# Substitutions in a minibinder against a bacterial dUTPase

Target sequence: MKTMKRKKIELLRKSHRQPTIDFIRIREGAQIPARATRDAAGYDLSSAESCTVPSGGRVLVHTGVSVRIPRHYHIEIRPRSGLALRHGITVLNTPGTVDADYRGELMVILFNTGEEAFAIEPGDRIAQAVVVRHADVVWREIDDFDDFGTTDRGNRGFGSTGI

Starting binder, 82 residues: GKKQSFNDFLEAVEEEMKKLVGNPEAVSAFYDSVDYEEVLNEKVMLNFFLKIYGDKEKADEKLDKQIDRILKAYEKFLKANQ

Predicted starting complex, target first:
């Protein structure tokens, strides 16, 4: 009786270990985020509109998708490597962070580093969304630097050879 | 009818636990401290109830009551999505 109910709860939990992102399409032509392969970390975000990213310029692109992200997760909007390599197209504020309490449309700020304008049509895959679990932390102030201890790196930041 | 997401189900479960414990701030802190599906983990819930009540027998009693509420809410969730 108690053991049967506890087993039932465990089965329920196991069947839902993968987090759910709720989404709604709010524009005609919006595409469901999809990944190209099963093991891909990112889900393609598609444009819901036509636009042109001028050389050296930036454009805000609407995906037509709004999301509900579960507690402890966020979305990072990142560039697609193919667009970056072939056309110099990146996401200006990469990674664009979408917090769990955001209910608005997913939008992408594209930046064109190339010498030619880049045309976008509805359905074009313009970025990727990576769903990330983040740590919740407690910040603790230390009054004495000696309490930090020492490491081989010590207090060296930025590689001394990296310039 | 009206479909219910798993996120809606988890919110309902949190509200049930607030009623069971009578301390919504403590329950909210618990939900903030663990992964979203781990709030259904019986050992995780038991540890929370042990922290709140300090008594193994009472914590186990509360755990059994919460499990009943979760299973009832899950039946509603499944019906809403059939």
């Amino acid at each position: 009786m108690k053991t049967m109910k506890r087993k039932k709860i465990e089965l329920l939990r196991k069947s839902h270990r993968q987090p759910t992102i709720d989404f709604i399409r709010i524009r005609e032509g919006a595409q469901i985020p999809a990944r190209a392969t099963r093991d891909a970390a990112g889900y393609d975000l598609s444009s819901a509109e036509s636009c042109t990213v001028p050389s050296g310029g930036r454009v805000l692109v609407h995906t037509g998708v709004s999301v509900r992200i579960p507690r402890h997760y966020h979305i990072e909007i990142r560039p697609r490597s193919g667009l970056a390599l072939r056309h110099g197209i990146t996401v200006l504020n990469t990674p664009g962070t979408v917090d769990a309490d955001y209910r608005g449309e997913l939008m992408v700020i594209l930046f064109n580093t190339g010498e030619e304008a880049f045309a976008i049509e509805p359905g074009d895959r313009i970025a990727q969304a990576v769903v990330v679990r983040h740590a919740d932390v407690v910040w603790r102030e230390i009054d004495d630097f000696d309490d930090f201890g020492t490491t081989d790196r010590g207090n060296r930041g930025f590689g001394s050879t990296g310039i | 009818g009206k479909k219910q997401s798993f996120n809606d189900f988890l919110e309902a479960v949190e509200e049930e636990m607030k009623k069971l414990v009578g301390n919504p701030e403590a329950v909210s802190a618990f939900y903030d401290s663990v992964d979203y599906e781990e709030v259904l983990n019986e050992k995780v819930m038991l540890n929370f109830f042990l922290k709140i009540y300090g008594d193994k027998e009472k914590a186990d009693e509360k755990l059994d009551k919460q499990i009943d509420r979760i299973l009832k809410a899950y039946e509603k969730f499944l019906k809403a999505n059939q």

The target is a bacterial deoxyuridine 5'-triphosphate nucleotidohydrolase (dUTPase). The site is rich in positive charge. A helical stretch presents Lys2, Lys5, Arg6, Lys8 and Arg13 alongside Ile9, Leu12 and His16. Strands contribute Asp22, Arg68 and Arg133, and loops add residues 17–20 and 70–72.

All structures and outcomes here are computed, and none comes from a binding measurement. Each variant makes substitutions in the parent sequence, the best binder up to that point.

## 1. S5K + Y74F

Q: What happens when binder Ser5 becomes lysine and Tyr74, in helix 4, loses its hydroxyl?

A: S5K + Y74F ranks far lower. In the parent, loop residue Ser5 hydrogen-bonds to target Asp22 and Arg68, while Tyr74 rests against target Leu12 and hydrogen-bonds to His16. The variant cannot be placed reliably. Lysine may repel Arg68, and phenylalanine cannot keep the hydroxyl's bond.

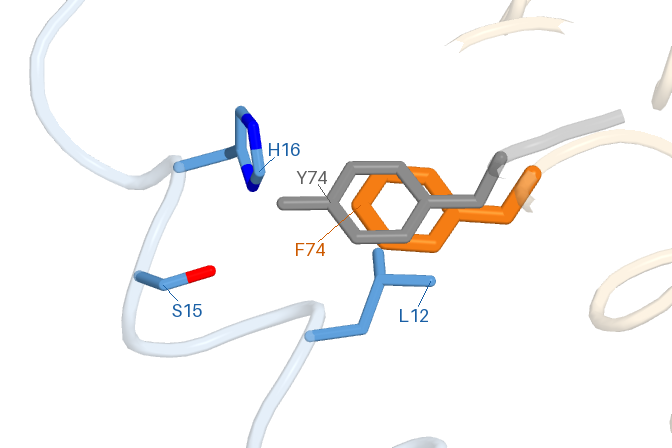
Y74F, with the old side chain gray, the new one orange, and target Leu12, Ser15 and His16 blue. Dashes in these pictures mark polar contacts in a single prediction; the text follows the consensus of the predictions, so the two can differ.

## 2. F6W

Q: Does a larger ring at binder position 6, in helix 1, matter?

A: F6W ranks about level with the parent sequence, which stays. Phe6 contacts target His16, and tryptophan also reaches Leu12. However, binder Tyr74 loses its hold on His16 and binder Glu37 leaves target Arg17, perhaps offsetting the gain.

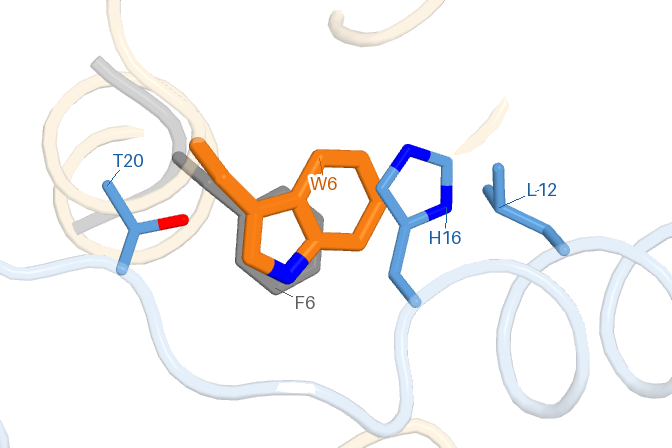
F6W beside target Leu12, His16 and Thr20.

## 3. E38W + I70W

Q: How do tryptophans fare at binder loop position 38 and helix 4 position 70?

A: E38W + I70W is far inferior by the score. The parent's Glu38 forms a salt bridge with target Arg13, and Ile70 lies against target Ile9. No dependable arrangement emerges for the variant, so lost charge and excess bulk are only possible causes.

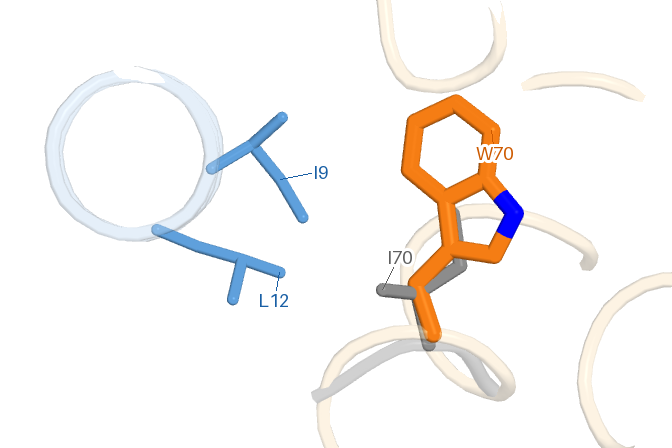
I70W beside target Ile9 and Leu12.

## 4. N7H + I67G

Q: What follows from histidine in the binder's helix 1 and glycine in its helix 4?

A: N7H + I67G is computed to be unfavorable, and its placement is uncertain. In the parent, Asn7 hydrogen-bonds to target Asp22, and Ile67 nestles among target Lys5, Arg6 and Ile9. Glycine removes that side chain and may loosen the helix, while histidine may fit Asp22 poorly.

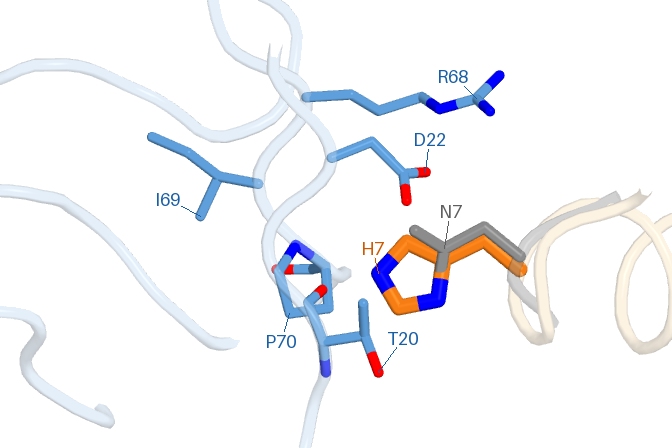
N7H with target Thr20, Asp22, Arg68 and Pro70.

## 5. F6Y

Q: What does adding a hydroxyl to binder Phe6 do?

A: F6Y leaves the ranking essentially unchanged and is not adopted. Either ring meets target His16, and the hydroxyl finds no hydrogen-bond partner on the target. Binder Glu37 loses contact with target Arg17.

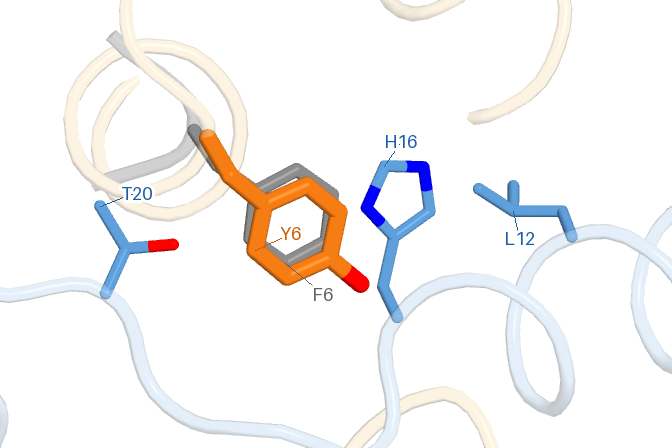
F6Y beside target Leu12, His16 and Thr20.

## 6. F9A + E38I

Q: What if binder Phe9, in helix 1, shrinks and Glu38 turns hydrophobic?

A: F9A + E38I ranks much lower, with no trustworthy model of the complex. Isoleucine cannot keep the salt bridge to target Arg13. Phe9 only grazes target Leu12, so any cost of alanine might lie in the binder's own fold.

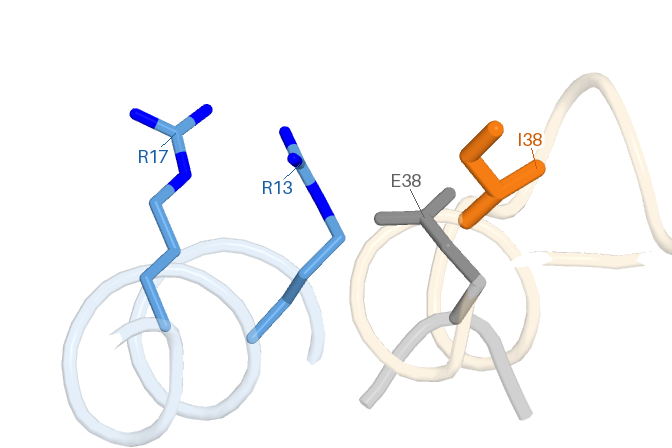
E38I near target Arg13 and Arg17.

## 7. F6N + D32L

Q: How does the binder respond to a polar residue at position 6 and a hydrophobic one at 32, in helix 2?

A: With F6N + D32L, the modelled interface deteriorates. Asn6 adds a hydrogen bond to target His16, but Leu32 trades the salt bridge with target Arg71 for packing against His72 and Asp136. Despite some new packing elsewhere, hydrogen bonds vanish from binder Ser5 and Asn7 to target Asp22, and from binder Val34 to His72. These polar losses plausibly outweigh the gains.

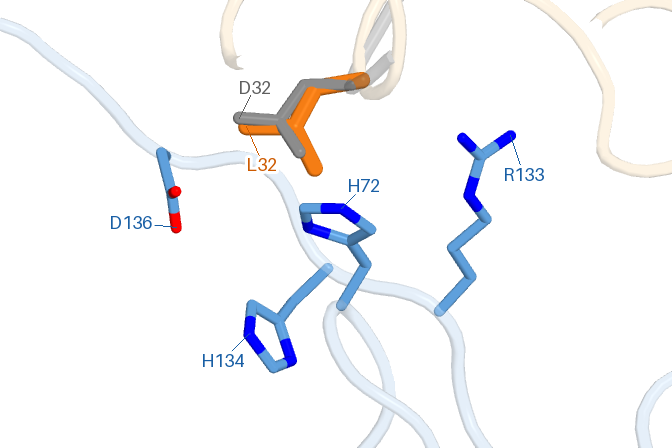
D32L near target His72, Arg133 and Asp136, with the old binder overlaid on the new pose.

## 8. E37D + N41D

Q: What is the effect of aspartates at binder loop positions 37 and 41?

A: E37D + N41D is superior by the score and becomes the parent sequence. Glu37 and Asn41 touch target Arg13 without ion pairing, whereas the aspartates keep that contact and form salt bridges with it. Binder Glu38 gives up its own bridge to Arg13, and some packing is lost elsewhere. Short acidic side chains seem to suit this arginine, though neither substitution is tested alone.

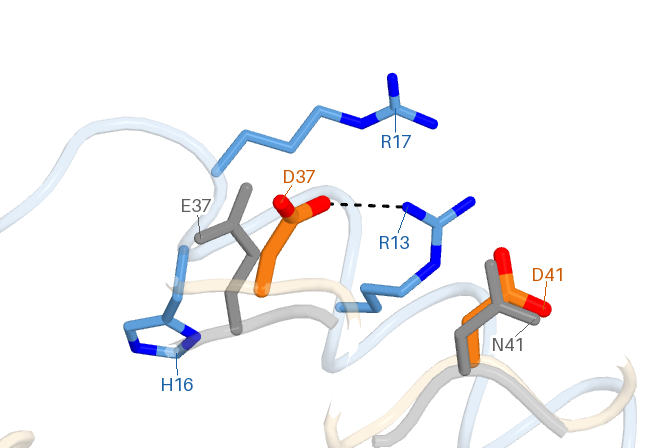
E37D + N41D with target Arg13, His16 and Arg17.

## 9. D41Y + I70W

Q: How do aromatic residues perform at binder positions 41 and 70?

A: D41Y + I70W is computed to be strongly unfavorable, and its position on the target is unresolved. Tyrosine removes a charge paired with target Arg13, and tryptophan may crowd target Ile9. As in variant 3, I70W accompanies the loss of an acid, so its own share is unknown.

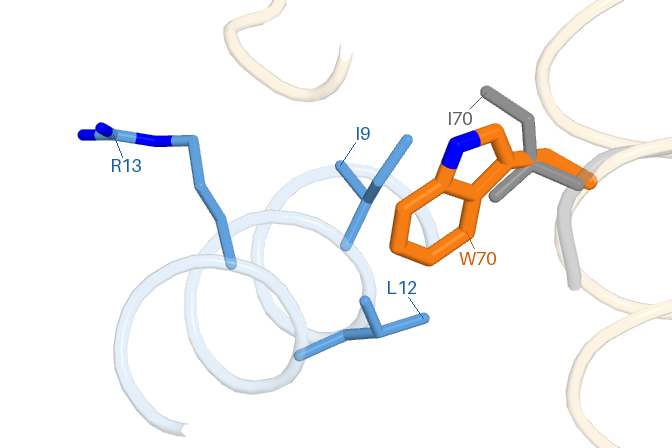
I70W near target Ile9, Leu12 and Arg13, with the variant overlaid on the earlier design's pose.

## 10. F9L + D68Q

Q: What comes of leucine at binder position 9 and a neutral amide at 68, in helix 4?

A: F9L + D68Q ranks lower. Leu9 touches target Leu12, as Phe9 does in this parent, but Gln68 only brushes target Lys5, with which Asp68 forms a salt bridge. Lost charge pairing is a plausible cause, although binder Asp37 and Tyr74 also lose packing against target Arg17 and His16, respectively.

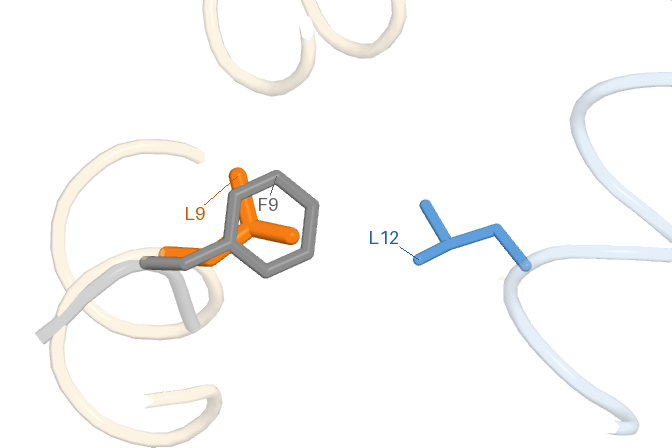
F9L beside target Leu12.

## 11. F6W

Q: How does tryptophan at position 6 fare in a binder carrying Asp37 and Asp41?

A: The modelled interface improves with F6W, which is carried forward. Trp6 contacts target His16, whereas Phe6 also touches Leu12. Binder Asp64 and Ile67 gain packing against target Lys2 and Arg6, while binder Phe9 and Tyr74 lose some. These shifts do not clearly explain the gain, but comparison with variant 2 shows that the same substitution can rank differently in another sequence background.

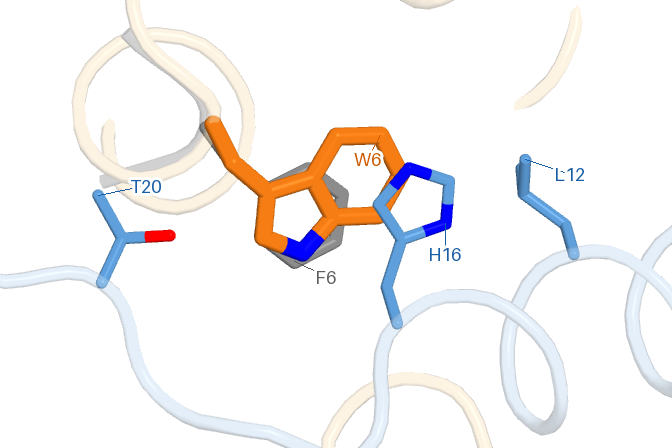
F6W with target Leu12, His16 and Thr20.

## 12. Y36I + L71I

Q: What do isoleucines do at binder loop position 36 and helix 4 position 71?

A: Y36I + L71I is greatly inferior by the score. Tyr36 lies against target Pro19 and Pro70 and hydrogen-bonds to the Thr20 backbone. Ile36 touches target Tyr73 instead, and binder Asp37 separates from target Arg13. Ile71 retains leucine's contacts with target Lys5, Lys8 and Ile9, making position 36 the likelier, though unproven, cause.

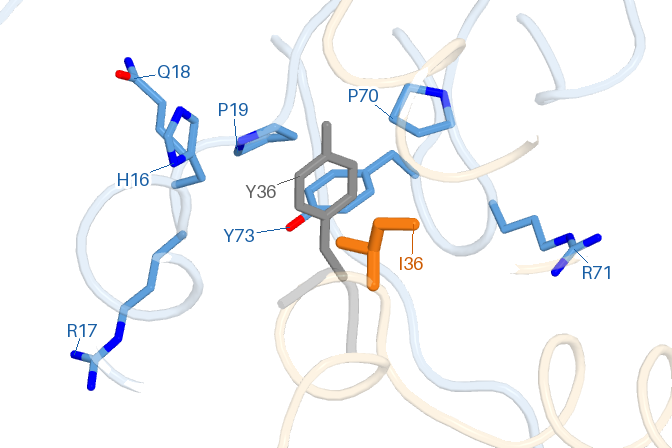
Y36I among target Gln18, Pro19, Pro70 and Tyr73.

## 13. S5D + W6F

Q: What if binder Ser5 turns acidic and Trp6 reverts to phenylalanine?

A: S5D + W6F ranks far lower. Asp5 forms a salt bridge with target Arg68 but sits close to the like-charged Asp22. Binder Asn7 loses its hydrogen bonds to target Thr20 and Asp22, while Phe6 regains target Leu12. Repulsion probably adds to the cost of undoing F6W. With variant 1, this suggests that neutral serine suits a spot between opposite charges.

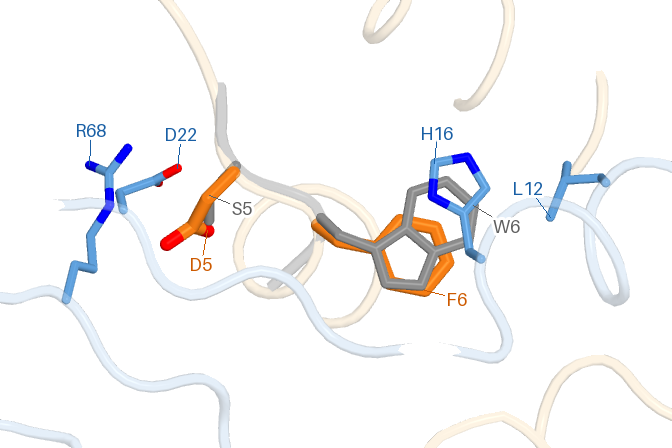
S5D + W6F near target Leu12, His16, Asp22 and Arg68, with the old binder overlaid on the new pose.

## 14. E11D + D35E

Q: Does the length of the acid matter at binder positions 11, in helix 1, and 35, in a loop?

A: E11D + D35E is computed to be favorable, and both substitutions enter the parent sequence. Either acid at 11 scarcely reaches target Arg68, and either at 35 forms a salt bridge with target Arg133. Binder Asp60 loses its bridge to target Arg6. The contacts leave this improvement unexplained.

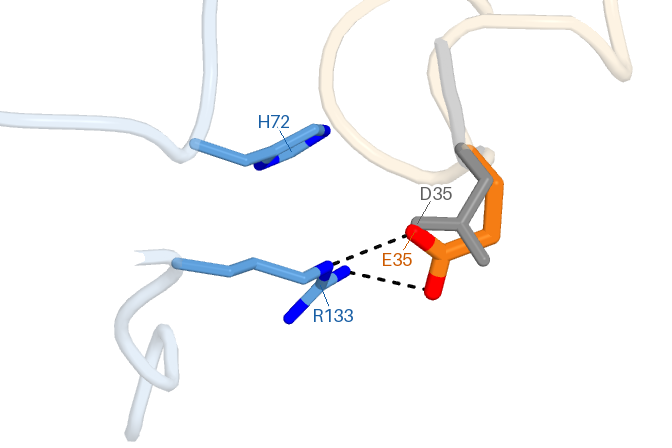
D35E beside target His72 and Arg133.

## 15. W6F + Y31F

Q: How do phenylalanines fare at binder positions 6 and 31, the latter in helix 2?

A: W6F + Y31F is inferior by the score. Phe6 keeps target His16 and adds Leu12, while binder Tyr36 loses target Gln18. Either ring at 31 only skims target Arg71 and His72. The result fits the preference for tryptophan in variant 11, though Y31F may contribute.

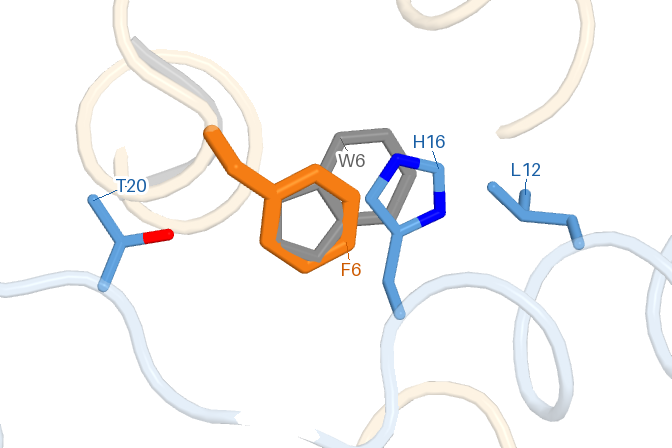
W6F beside target Leu12, His16 and Thr20.

## 16. E35F + D37E

Q: What happens with a ring at binder position 35 and a longer acid at 37?

A: The modelled interface deteriorates sharply with E35F + D37E. Phe35 leans on target Arg133 without a salt bridge. Glu37 abandons target Arg13 and Arg17 to bond with Arg133 and Tyr73. Binder Tyr36 loses its hydrogen bond to target Thr20, although binder Asp60 regains target Arg6. The longer acid may be drawn to the freed arginine, disturbing the loop.

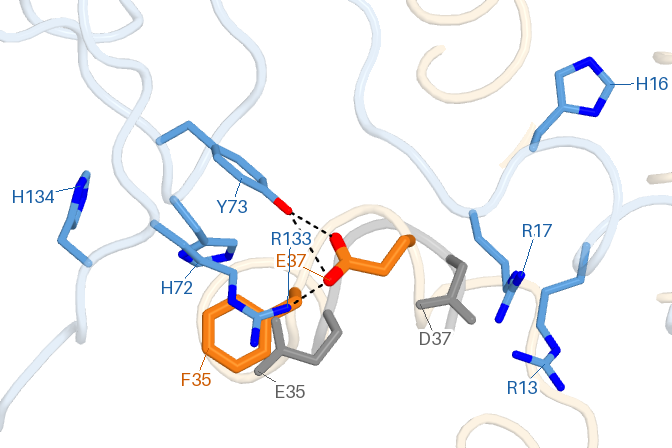
E35F + D37E with target Arg13, Arg17, Tyr73 and Arg133.

## The resulting design

Variant 14 is the best overall, carrying F6W + E11D + D35E + E37D + N41D. It ranks far higher than the starting binder, and its interface is predicted with confidence.

Final sequence: GKKQSWNDFLDAVEEEMKKLVGNPEAVSAFYDSVEYDEVLDEKVMLNFFLKIYGDKEKADEKLDKQIDRILKAYEKFLKANQ

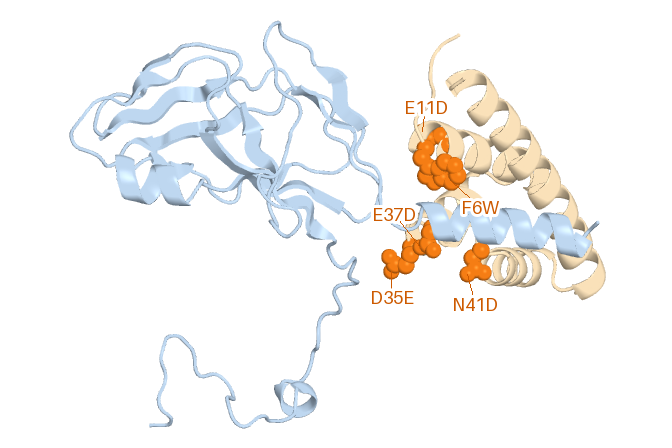
The final complex, with the target pale blue, the binder pale orange and the side chains that differ from the start as orange spheres.

## What this target wants

The predictions favor binder acids facing the target's basic residues: Asp37 and Asp41 at Arg13, Glu35 at Arg133, Asp32 at Arg71 and Asp68 at Lys5. Binder Asp8, Glu14, Glu42 and Asp64 also form salt bridges, but are untested.

Among these charges, the favored binder places Trp6 against target His16 and Tyr36 against target Pro19 and Pro70. Its aliphatic Ile67, Ile70 and Leu71 gather around target Ile9, and its small, neutral Ser5 and Asn7 hydrogen-bond to target Asp22.

The predictions disfavor a charge at binder position 5, loss of the acids at 32, 35, 38, 41 or 68, isoleucine at 36, glycine at 67 and tryptophan at 70. Each of these cautions rests on paired substitutions, so the individual costs remain inferred.